The starting design is a 66-residue helical minibinder, set against a subtilisin inhibitor domain-containing protein from Actinomadura.

Target: MRKSPFGVAFLVALAAASPAHAVTPAGKLGITLYNLREGSTLRWSLTCSPDGGTHPAAGDACTRLRKIKGDLDELRYKNPDCPQDFDPREVDIRGTWNGRSVQLKERYPNEPCLRAATAPIVPTG

Starting design: QRNDWWYSELIEEIIQRVYNRWKERYEAGEEFSDEDIDFLERMAEDGGPLSEQFRELLERARRRRQ

Computed backbone of the complex, before any changes:
Amino acid sequence: MRKSPFGVAFLVALAAASPAHAVTPAGKLGITLYNLREGSTLRWSLTCSPDGGTHPAAGDACTRLRKIKGDLDELRYKNPDCPQDFDPREVDIRGTWNGRSVQLKERYPNEPCLRAATAPIVPTG
Amino acid sequence: QRNDWWYSELIEEIIQRVYNRWKERYEAGEEFSDEDIDFLERMAEDGGPLSEQFRELLERARRRRQ
């Protein structure tokens, strides 16, 4: 006759864990600028609402992005009033705006033309 | 969409000069930065001026960094 008294009741305390708040910016962009004459590459991160990232003027950039509602086609090279010298730049912008994927790959004849089309979203200087 | 000025003789001359400078930097023993690799990757994309030459240089530069 064998008895194994096995009666250990442990109350498992339920820990109420507060959910971690995830902050999802309305905009999250990677911005790459190629100087095709010099062979240089510059990159920035930009977040909007809240405004931030490595972008040197995120607030100003996000203000324009909100005004154009994230429509990066507004940044394309259009016959702007800018110098005509050939010193080409290329921009690659990729990311999300209000849950929608956005992308731009566009070339500009020179920095003044890039600035006229994209400021202050693409840093120049 | 490809831009016609991207394939002009002017853009090809600019890209040739850049390639020559990158090649000279590599031959001098320089280890390229992440930004330099990004530029090489962009130039190595199919259909661009000197894309095959840039691709070869990119492969060499990556091996040096290993």
């Amino acid at each position: 006759m064998r008895k194994s008294p096995f009666g250990v009741a442990f109350l498992v305390a339920l820990a109420a864990a507060s959910p971690a708040h995830a902050v999802t910016p309305a905009g999250k962009l990677g911005i790459t600028l190629y100087n095709l004459r010099e062979g240089s590459t510059l990159r920035w991160s930009l977040t909007c609402s809240p405004d931030g990232g490595t972008h040197p003027a995120a607030g100003d950039a996000c203000t324009r992005l909100r005004k154009i509602k994230g429509d990066l086609d507004e940044l394309r090279y259009k016959n702007p009033d800018c110098p005509q010298d050939f010193d080409p730049r290329e921009v690659d912008i990729r990311g999300t705006w209000n849950g929608r994927s956005v992308q731009l790959k566009e070339r500009y004849p020179n920095e003044p033309c890039l600035r006229a089309a994209t400021a202050p979203i693409v840093p120049t200087g | 969409q490809r831009n016609d000025w991207w394939y002009s003789e002017l853009i090809e001359e600019i890209i040739q000069r850049v390639y020559n400078r990158w090649k000279e930097r590599y031959e001098a023993g320089e280890e390229f930065s992440d930004e330099d690799i990004d530029f090489l990757e962009r130039m190595a994309e199919d259909g661009g001026p000197l894309s095959e030459q840039f691709r070869e240089l990119l492969e060499r530069a990556r091996r040096r960094r290993q």

On the binder's second helix, L10, I11 and I14 lie against a target loop around F86 and P88, while R21 and W22 reach target residues 37 to 39. The third helix meets the target's strands, with salt bridges from binder D38 to target R43 and from binder R42 to target E90. All structures and changes in binding described here are computed, and none is confirmed by measurement.

## Step 1: Q1N, R2M

Binder Q1 and R2 sit in the opening loop, with no steady hold on the target. Is this binder improved by Q1N and R2M?

Prediction: It appears so, and both substitutions are carried forward.

N1 stays free, M2 grazes target Y77, and binder W22 gains contact with target E38. Such small changes do not clearly explain the gain.

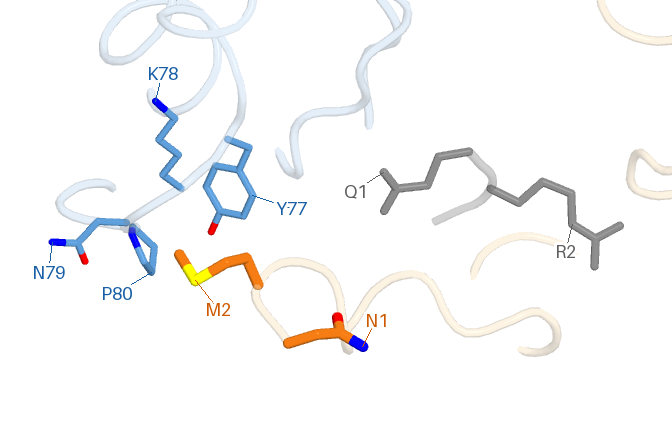
R2M and Q1N near target Y77 to P80, with the old binder laid onto the new pose, old side chains gray, new ones orange and target residues blue. Each close-up shows one of several predicted models, with close polar atoms joined by dashes; only those that persist from model to model count as bonds in the text.

## Step 2: L10A, R21Y, E35N

Binder L10 rests on target F86, R21 hydrogen-bonds to the backbone of target E38, and E35 brushes target T41. How does a variant with L10A, R21Y and E35N compare with the best design so far?

Prediction: It falls far short.

No reliable pose emerges. Losing both leucine's bulk and arginine's hydrogen bond may be too much, though the effects cannot be separated.

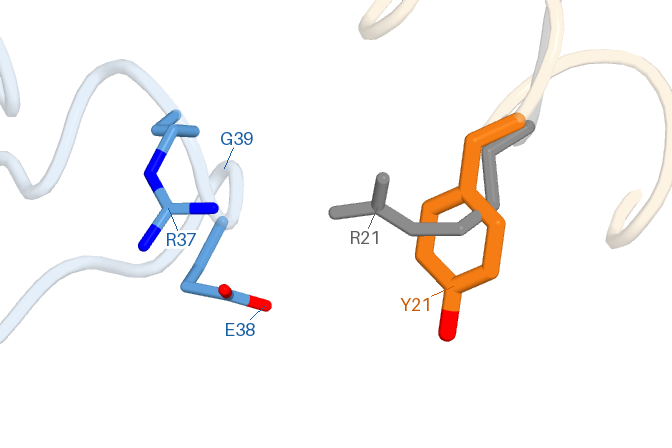
R21Y near target R37, E38 and G39, with the variant laid onto the earlier pose.

## Step 3: I11V, D38A

Binder I11 lies against target F86 and P88, and D38 pairs with target R43. With I11V and D38A, would you call the binder stronger or weaker?

Prediction: Much weaker.

The variant finds no convincing placement. Perhaps this version of the binder cannot afford to trim two separate contacts at once, which need not mean that either residue is essential.

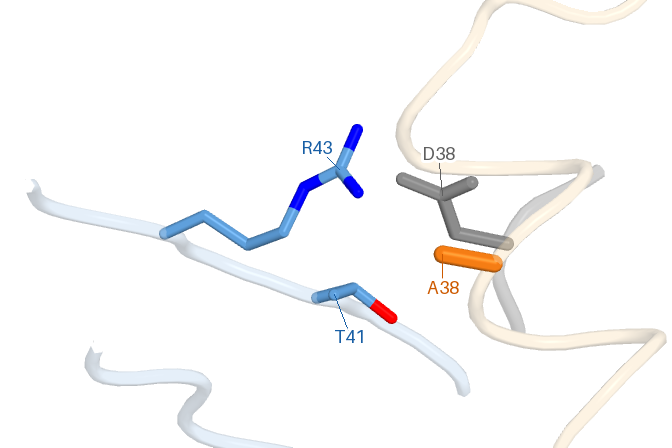
D38A beside target T41 and R43.

## Step 4: L10M, E35K, D38H

Binder L10 touches target F86, while E35 and D38 lie by target T41 and R43. Would L10M, E35K and D38H hurt the binder's grip?

Prediction: Yes, they would weaken it greatly.

M10 keeps the F86 contact, and K35 skims target T41 and L42. H38 touches target R43 without a salt bridge. Removing two acids and adding a lysine near that arginine probably makes a poor charge match.

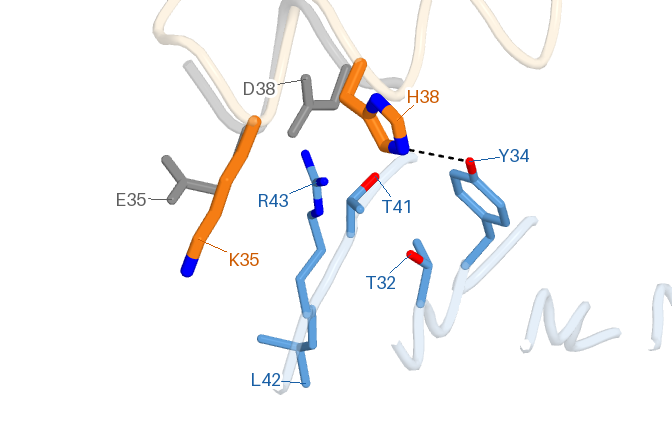
D38H and E35K near target T41, L42 and R43.

## Step 5: V18L, R42N

Binder V18 touches target R37. Binder R42 lies on target Y34 and pairs with E90, close to the like charges of K105 and R107. V18L with R42N: good idea or bad idea for binding?

Prediction: Bad idea; binding drops.

L18 only grazes target residues 36 to 39. N42 keeps Y34 and hydrogen-bonds to E90 and K105, but these neutral bonds may not repay the lost salt bridge.

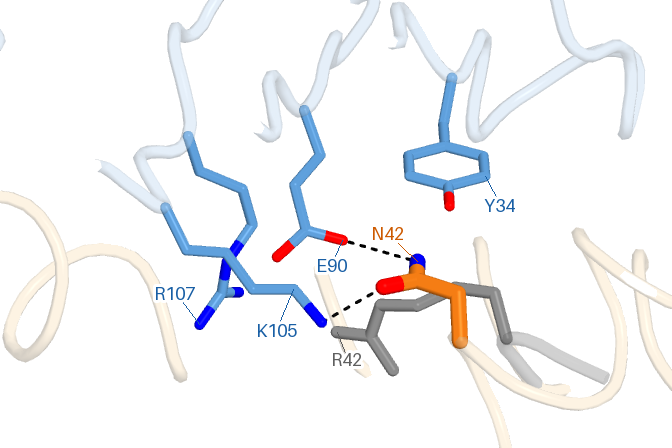
R42N among target Y34, E90, K105 and R107.

## Step 6: I11H, I14L, D38S

Binder I11 and I14 share target F86 and P88, I14 also touches target R37, and D38 pairs with target R43. Do I11H, I14L and D38S improve the binder?

Prediction: It appears not; binding worsens sharply.

There is no dependable pose to inspect. A polar histidine facing a nonpolar patch is one plausible cause among the three.

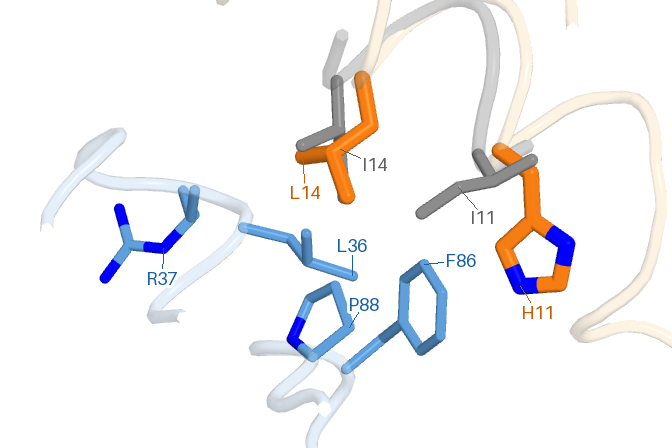
I14L and I11H near target R37, F86 and P88, with the variant laid onto the earlier pose.

## Step 7: M2Y, W6K, W22Y

Binder M2 grazes target Y77. W6, in the first helix, lies against target L36, P88 and R107, and W22 against target E38 and G39. How does the M2Y, W6K, W22Y variant compare in affinity?

Prediction: It far outperforms the best design so far, and all three substitutions stay.

Y2 settles on target P80. K6 forms a salt bridge with target E106 and a backbone hydrogen bond with R107, while Y22 hydrogen-bonds to the backbone of target G39. Binder V18 and F39 also gain packing. The new polar bonds probably help fix the binder in place, but no single substitution can claim the credit.

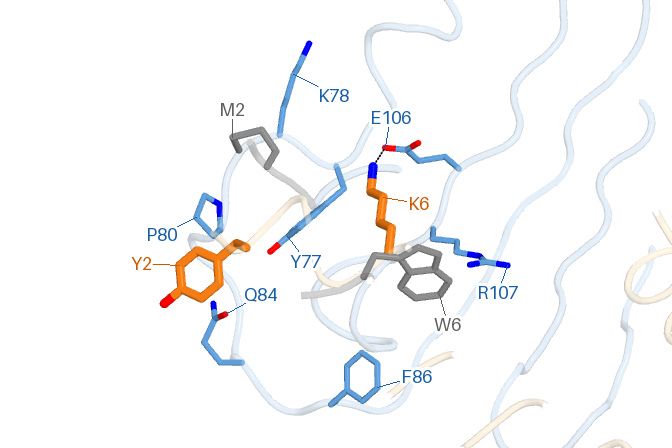
W6K and M2Y near target Y77, P80, E106 and R107.

## Step 8: W5M, I11W

Binder W5 nestles among target Y77, F86, R107, Y108 and P109, and I11 meets F86 and P88. Do W5M and I11W give a stronger or weaker binder?

Prediction: Far weaker.

M5 holds nothing steadily. W11 adds target L36 and R107 to its contacts, but binder D38 and F39 lose theirs with target T41. Methionine probably cannot replace the broad ring, and extra bulk at position 11 may shift the binder.

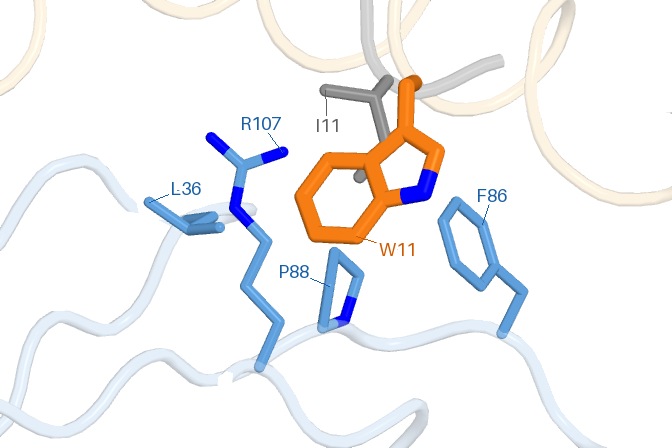
I11W among target L36, F86, P88 and R107.

## Step 9: V18S, F39A

Binder V18 touches target R37 and G39. Binder F39 covers target Y34, L36, G39 and S40 and makes a backbone hydrogen bond with T41. Would V18S and F39A hurt the grip?

Prediction: Yes, severely.

The variant has no trustworthy pose. Both substitutions remove nonpolar surface around target G39, which probably leaves that stretch poorly covered.

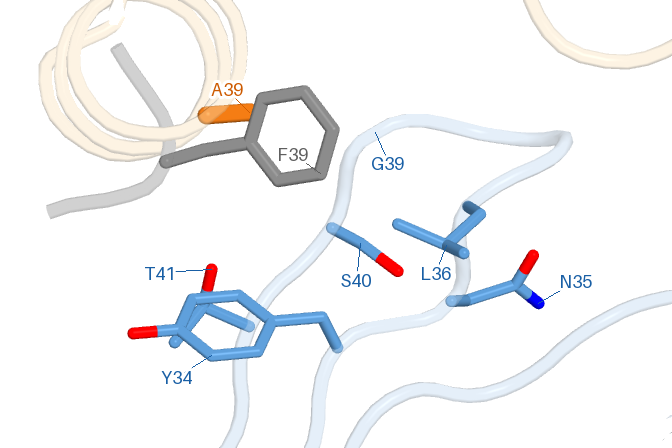
F39A near target Y34, L36, G39, S40 and T41.

## Step 10: W5V, F39H

Binder W5 sits by target Y77 and F86, and F39 by target Y34 and L36. Are W5V and F39H a good idea or a bad one?

Prediction: A bad one; binding drops steeply.

No clear binding mode appears. Valine is far smaller than tryptophan, and histidine is more polar than phenylalanine, so both contacts may suffer.

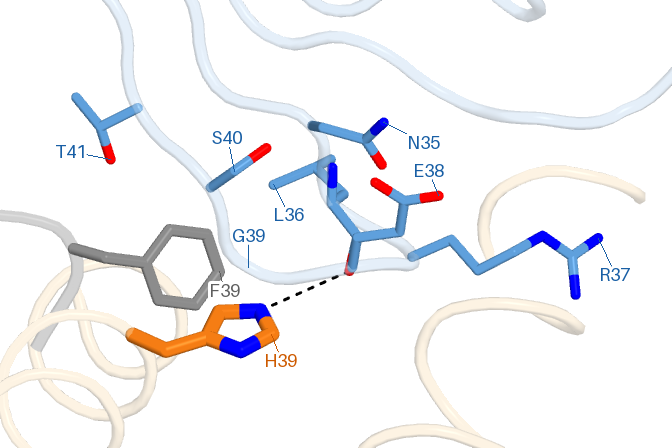
F39H beside target residues N35 to T41.

## Step 11: F39D, E45H

Binder F39 rests on target Y34 and L36, while E45, in a loop, pairs with target K105. Is the binder improved by F39D and E45H?

Prediction: It appears not; binding is much worse.

The pose becomes uncertain. Burying an aspartate against nonpolar groups is usually costly, and histidine probably gives up the salt bridge as well.

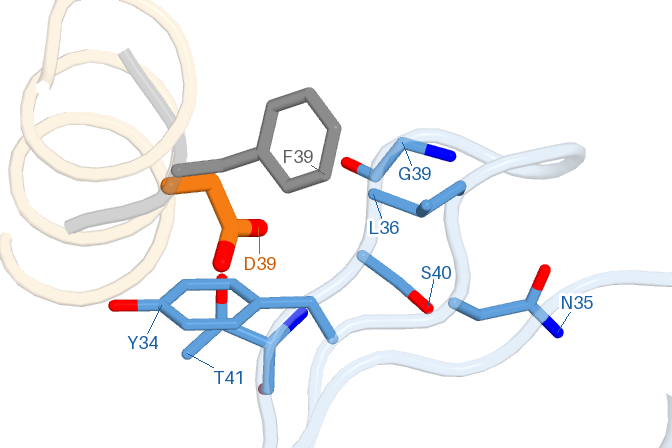
F39D near target Y34, L36 and G39, with the variant laid onto the earlier pose.

## Step 12: I15T, F39Y, R42Y

Binder I15 and F39 both touch target L36, and R42 pairs with target E90. How does a variant with I15T, F39Y and R42Y measure up?

Prediction: It falls well below the best design so far.

Y39 keeps all of phenylalanine's contacts, but T15 lets go of L36. Y42 packs against target Y34, L36 and E90, with only a hydrogen bond to the last. The lost charge pair and lost packing at position 15 are plausible causes, though the hydroxyl on Y39 may also cost something.

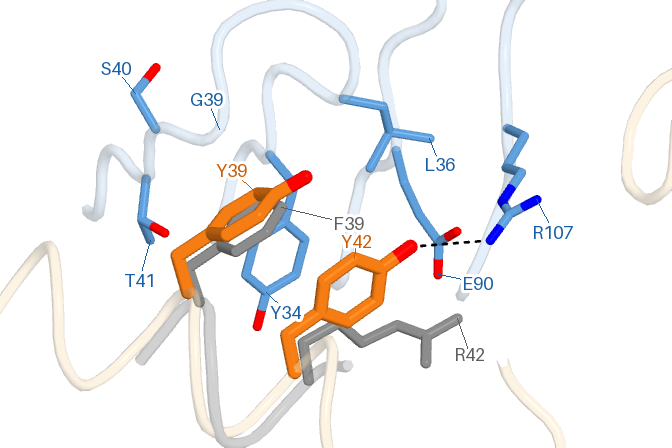
F39Y and R42Y near target Y34, L36, T41 and E90.

## Step 13: I14T, D38A

Binder I14 touches target R37, F86 and P88, while D38 lies on target T41 and pairs with R43. With I14T and D38A, is the binder stronger or weaker?

Prediction: Stronger, and both substitutions are carried forward.

T14 keeps only R37, and A38 lightly brushes target Y34, T41 and R43. Binder E35 now packs against T41 and takes over the salt bridge to R43. The small alanine may let this other acid move in, although I14T could contribute too. D38A also appears in step 3, so its effect seems to depend on the surrounding sequence.

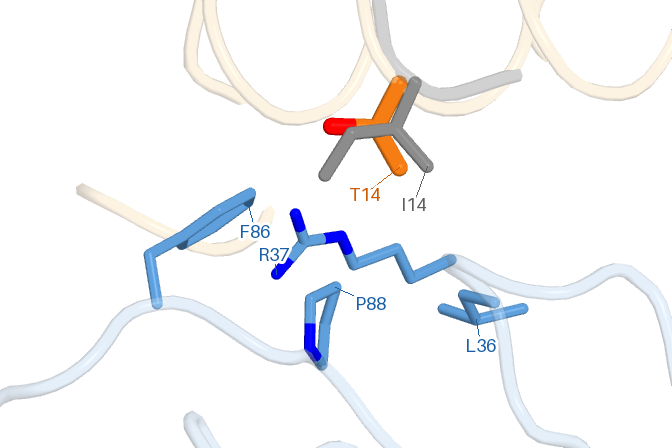
I14T near target L36, R37, F86 and P88.

## Step 14: Y2M, N20D

Binder Y2 now lies on target Y77 and K78, and N20 has no lasting contact. Would Y2M and N20D hurt the grip?

Prediction: No, binding should hold about steady. Neither is kept.

M2 retains Y77, D20 stays free, and binder E35 loses its packing on target T41. Methionine seems an adequate stand-in here.

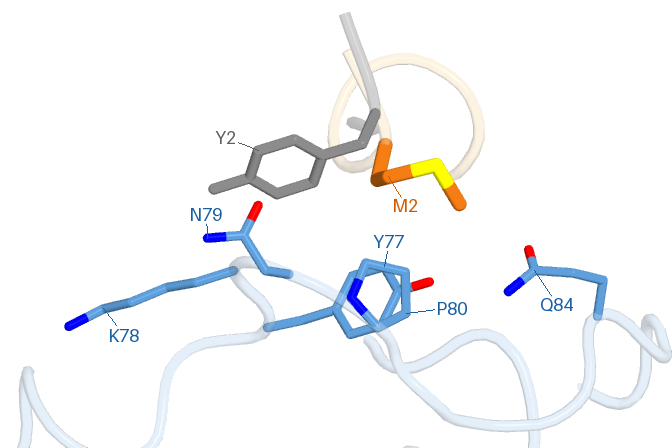
Y2M near target Y77, K78 and P80.

## Step 15: I11V, Q16R

Binder I11 touches target F86 and P88, while Q16 makes no steady contact. I11V with Q16R: good idea or bad?

Prediction: Neither, really. Binding holds about steady, and the best design so far stands.

V11 keeps F86 but loses P88, R16 remains free, and binder Y7 picks up target R107. That contact may offset the missing methyl group.

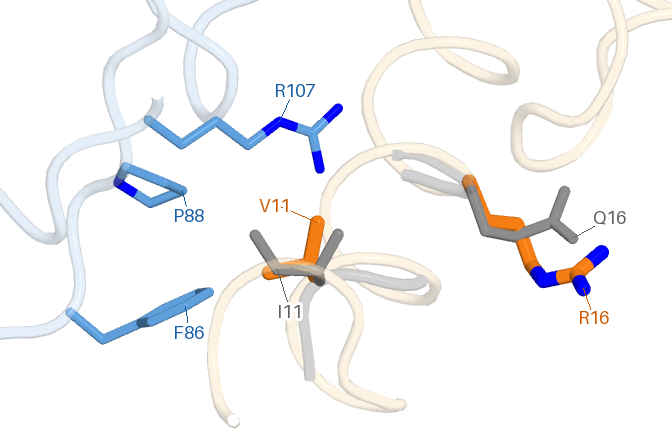
I11V and Q16R, shown with target F86, P88 and R107.

## Step 16: Y2M, E31I

Binder Y2 rests on target Y77 and K78, and E31 sits in a loop with no steady partner. Do Y2M and E31I improve the binder?

Prediction: It appears not; binding worsens.

The binder adopts a different pose, in which neither new residue holds the target. Since Y2M is tolerated in step 14, suspicion falls on E31I or the combination, but the contacts do not explain why.

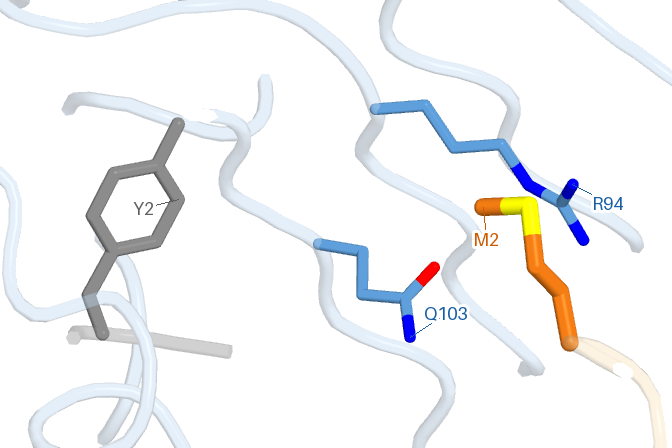
Y2M with target R94 and Q103, the old binder laid onto the new pose.

## Step 17: T14I, Y22F, R42E

Binder T14 touches target R37, Y22 hydrogen-bonds to target G39, and R42 pairs with target E90. How does the T14I, Y22F, R42E variant compare?

Prediction: It falls short of the best design so far.

I14 regains target F86 and P88, but F22 lacks the hydroxyl that bonds to G39. E42 pairs with target K105 while facing the like charges of E90 and D92. Binder E35 also loses its packing on target T41, and F39 its hydrogen bond there. Repulsion and lost bonds probably outweigh the gains.

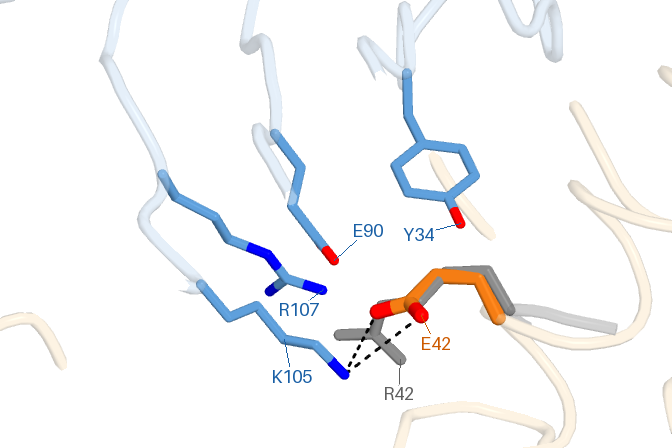
R42E among target Y34, E90, K105 and R107.

## Step 18: R42Y, M43L

Binder R42 lies on target Y34 and pairs with E90, while binder M43 just reaches target L36. Would R42Y and M43L make a stronger or weaker binder?

Prediction: A much weaker one.

No credible pose results. As in step 12, losing the salt bridge to E90 is a likely cause, though M43L may share the blame.

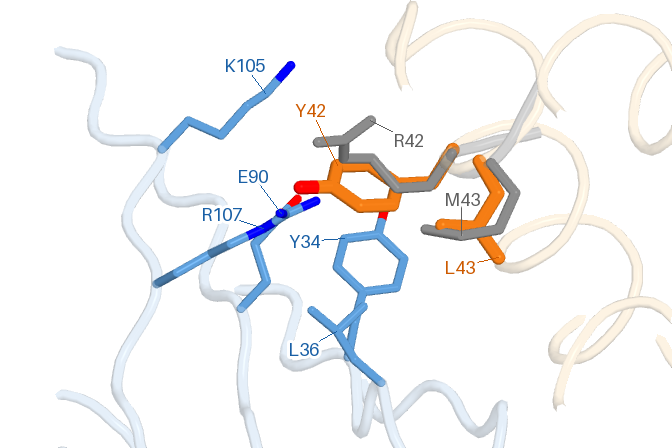
R42Y and M43L near target Y34, L36 and E90, with the variant laid onto the earlier pose.

## Step 19: E9A, I11V, N20D

Binder E9 and N20 have no steady partners, and I11 touches target F86 and P88. Would E9A, I11V and N20D hurt the grip?

Prediction: No, binding should stay about the same. None is kept.

A9 and D20 remain free. As in step 15, V11 keeps only F86 and binder Y7 gains target R107, so valine seems sufficient in this design.

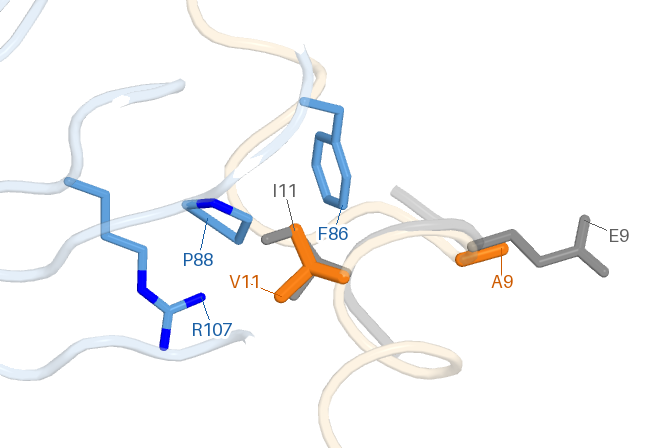
I11V and E9A, shown with target F86, P88 and R107.

## What this target wants

The best design overall comes from step 13 and carries Q1N, R2Y, W6K, I14T, W22Y and D38A. It is predicted to bind far better than the start, with a confidently modelled interface.

Final design: NYNDWKYSELIEETIQRVYNRYKERYEAGEEFSDEDIAFLERMAEDGGPLSEQFRELLERARRRRQ

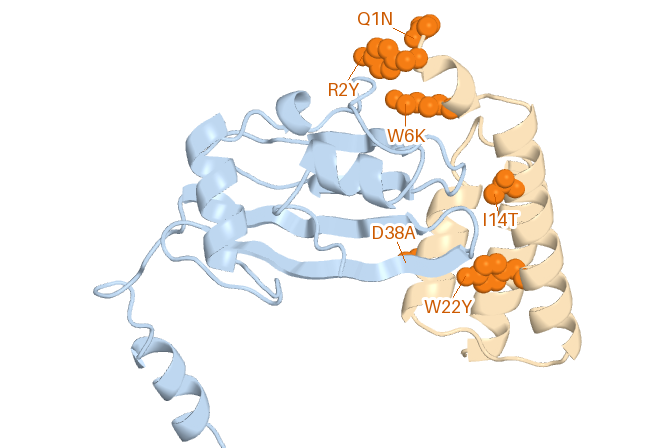
The whole final complex, with the target pale blue, the binder pale orange and side chains that differ from the start as orange spheres.

The predictions favor two aromatic anchors on the binder: W5 among target Y77, F86 and P109, and F39 over target Y34, L36 and G39. Every variant replacing either fares far worse, although each also carries other changes. Between them, they favor modest nonpolar side chains against target F86, with leucine at position 10 and isoleucine or valine at 11, and V18 against target R37 and G39. Threonine suffices at position 14.

Around this packing, the predictions favor matched polar partners: binder K6 with target E106, R42 with target E90, and E45 with target K105. Target R43 suits a nearby acid, supplied by binder E35 when position 38 is small. Binder R21 and Y22 donate hydrogen bonds to the target backbone at R37 and G39.

The predictions argue against shrinking either anchor, making position 39 polar or charged, placing a large or polar ring at 11, giving up the arginine at 42, or leaving target R43 without an acidic partner.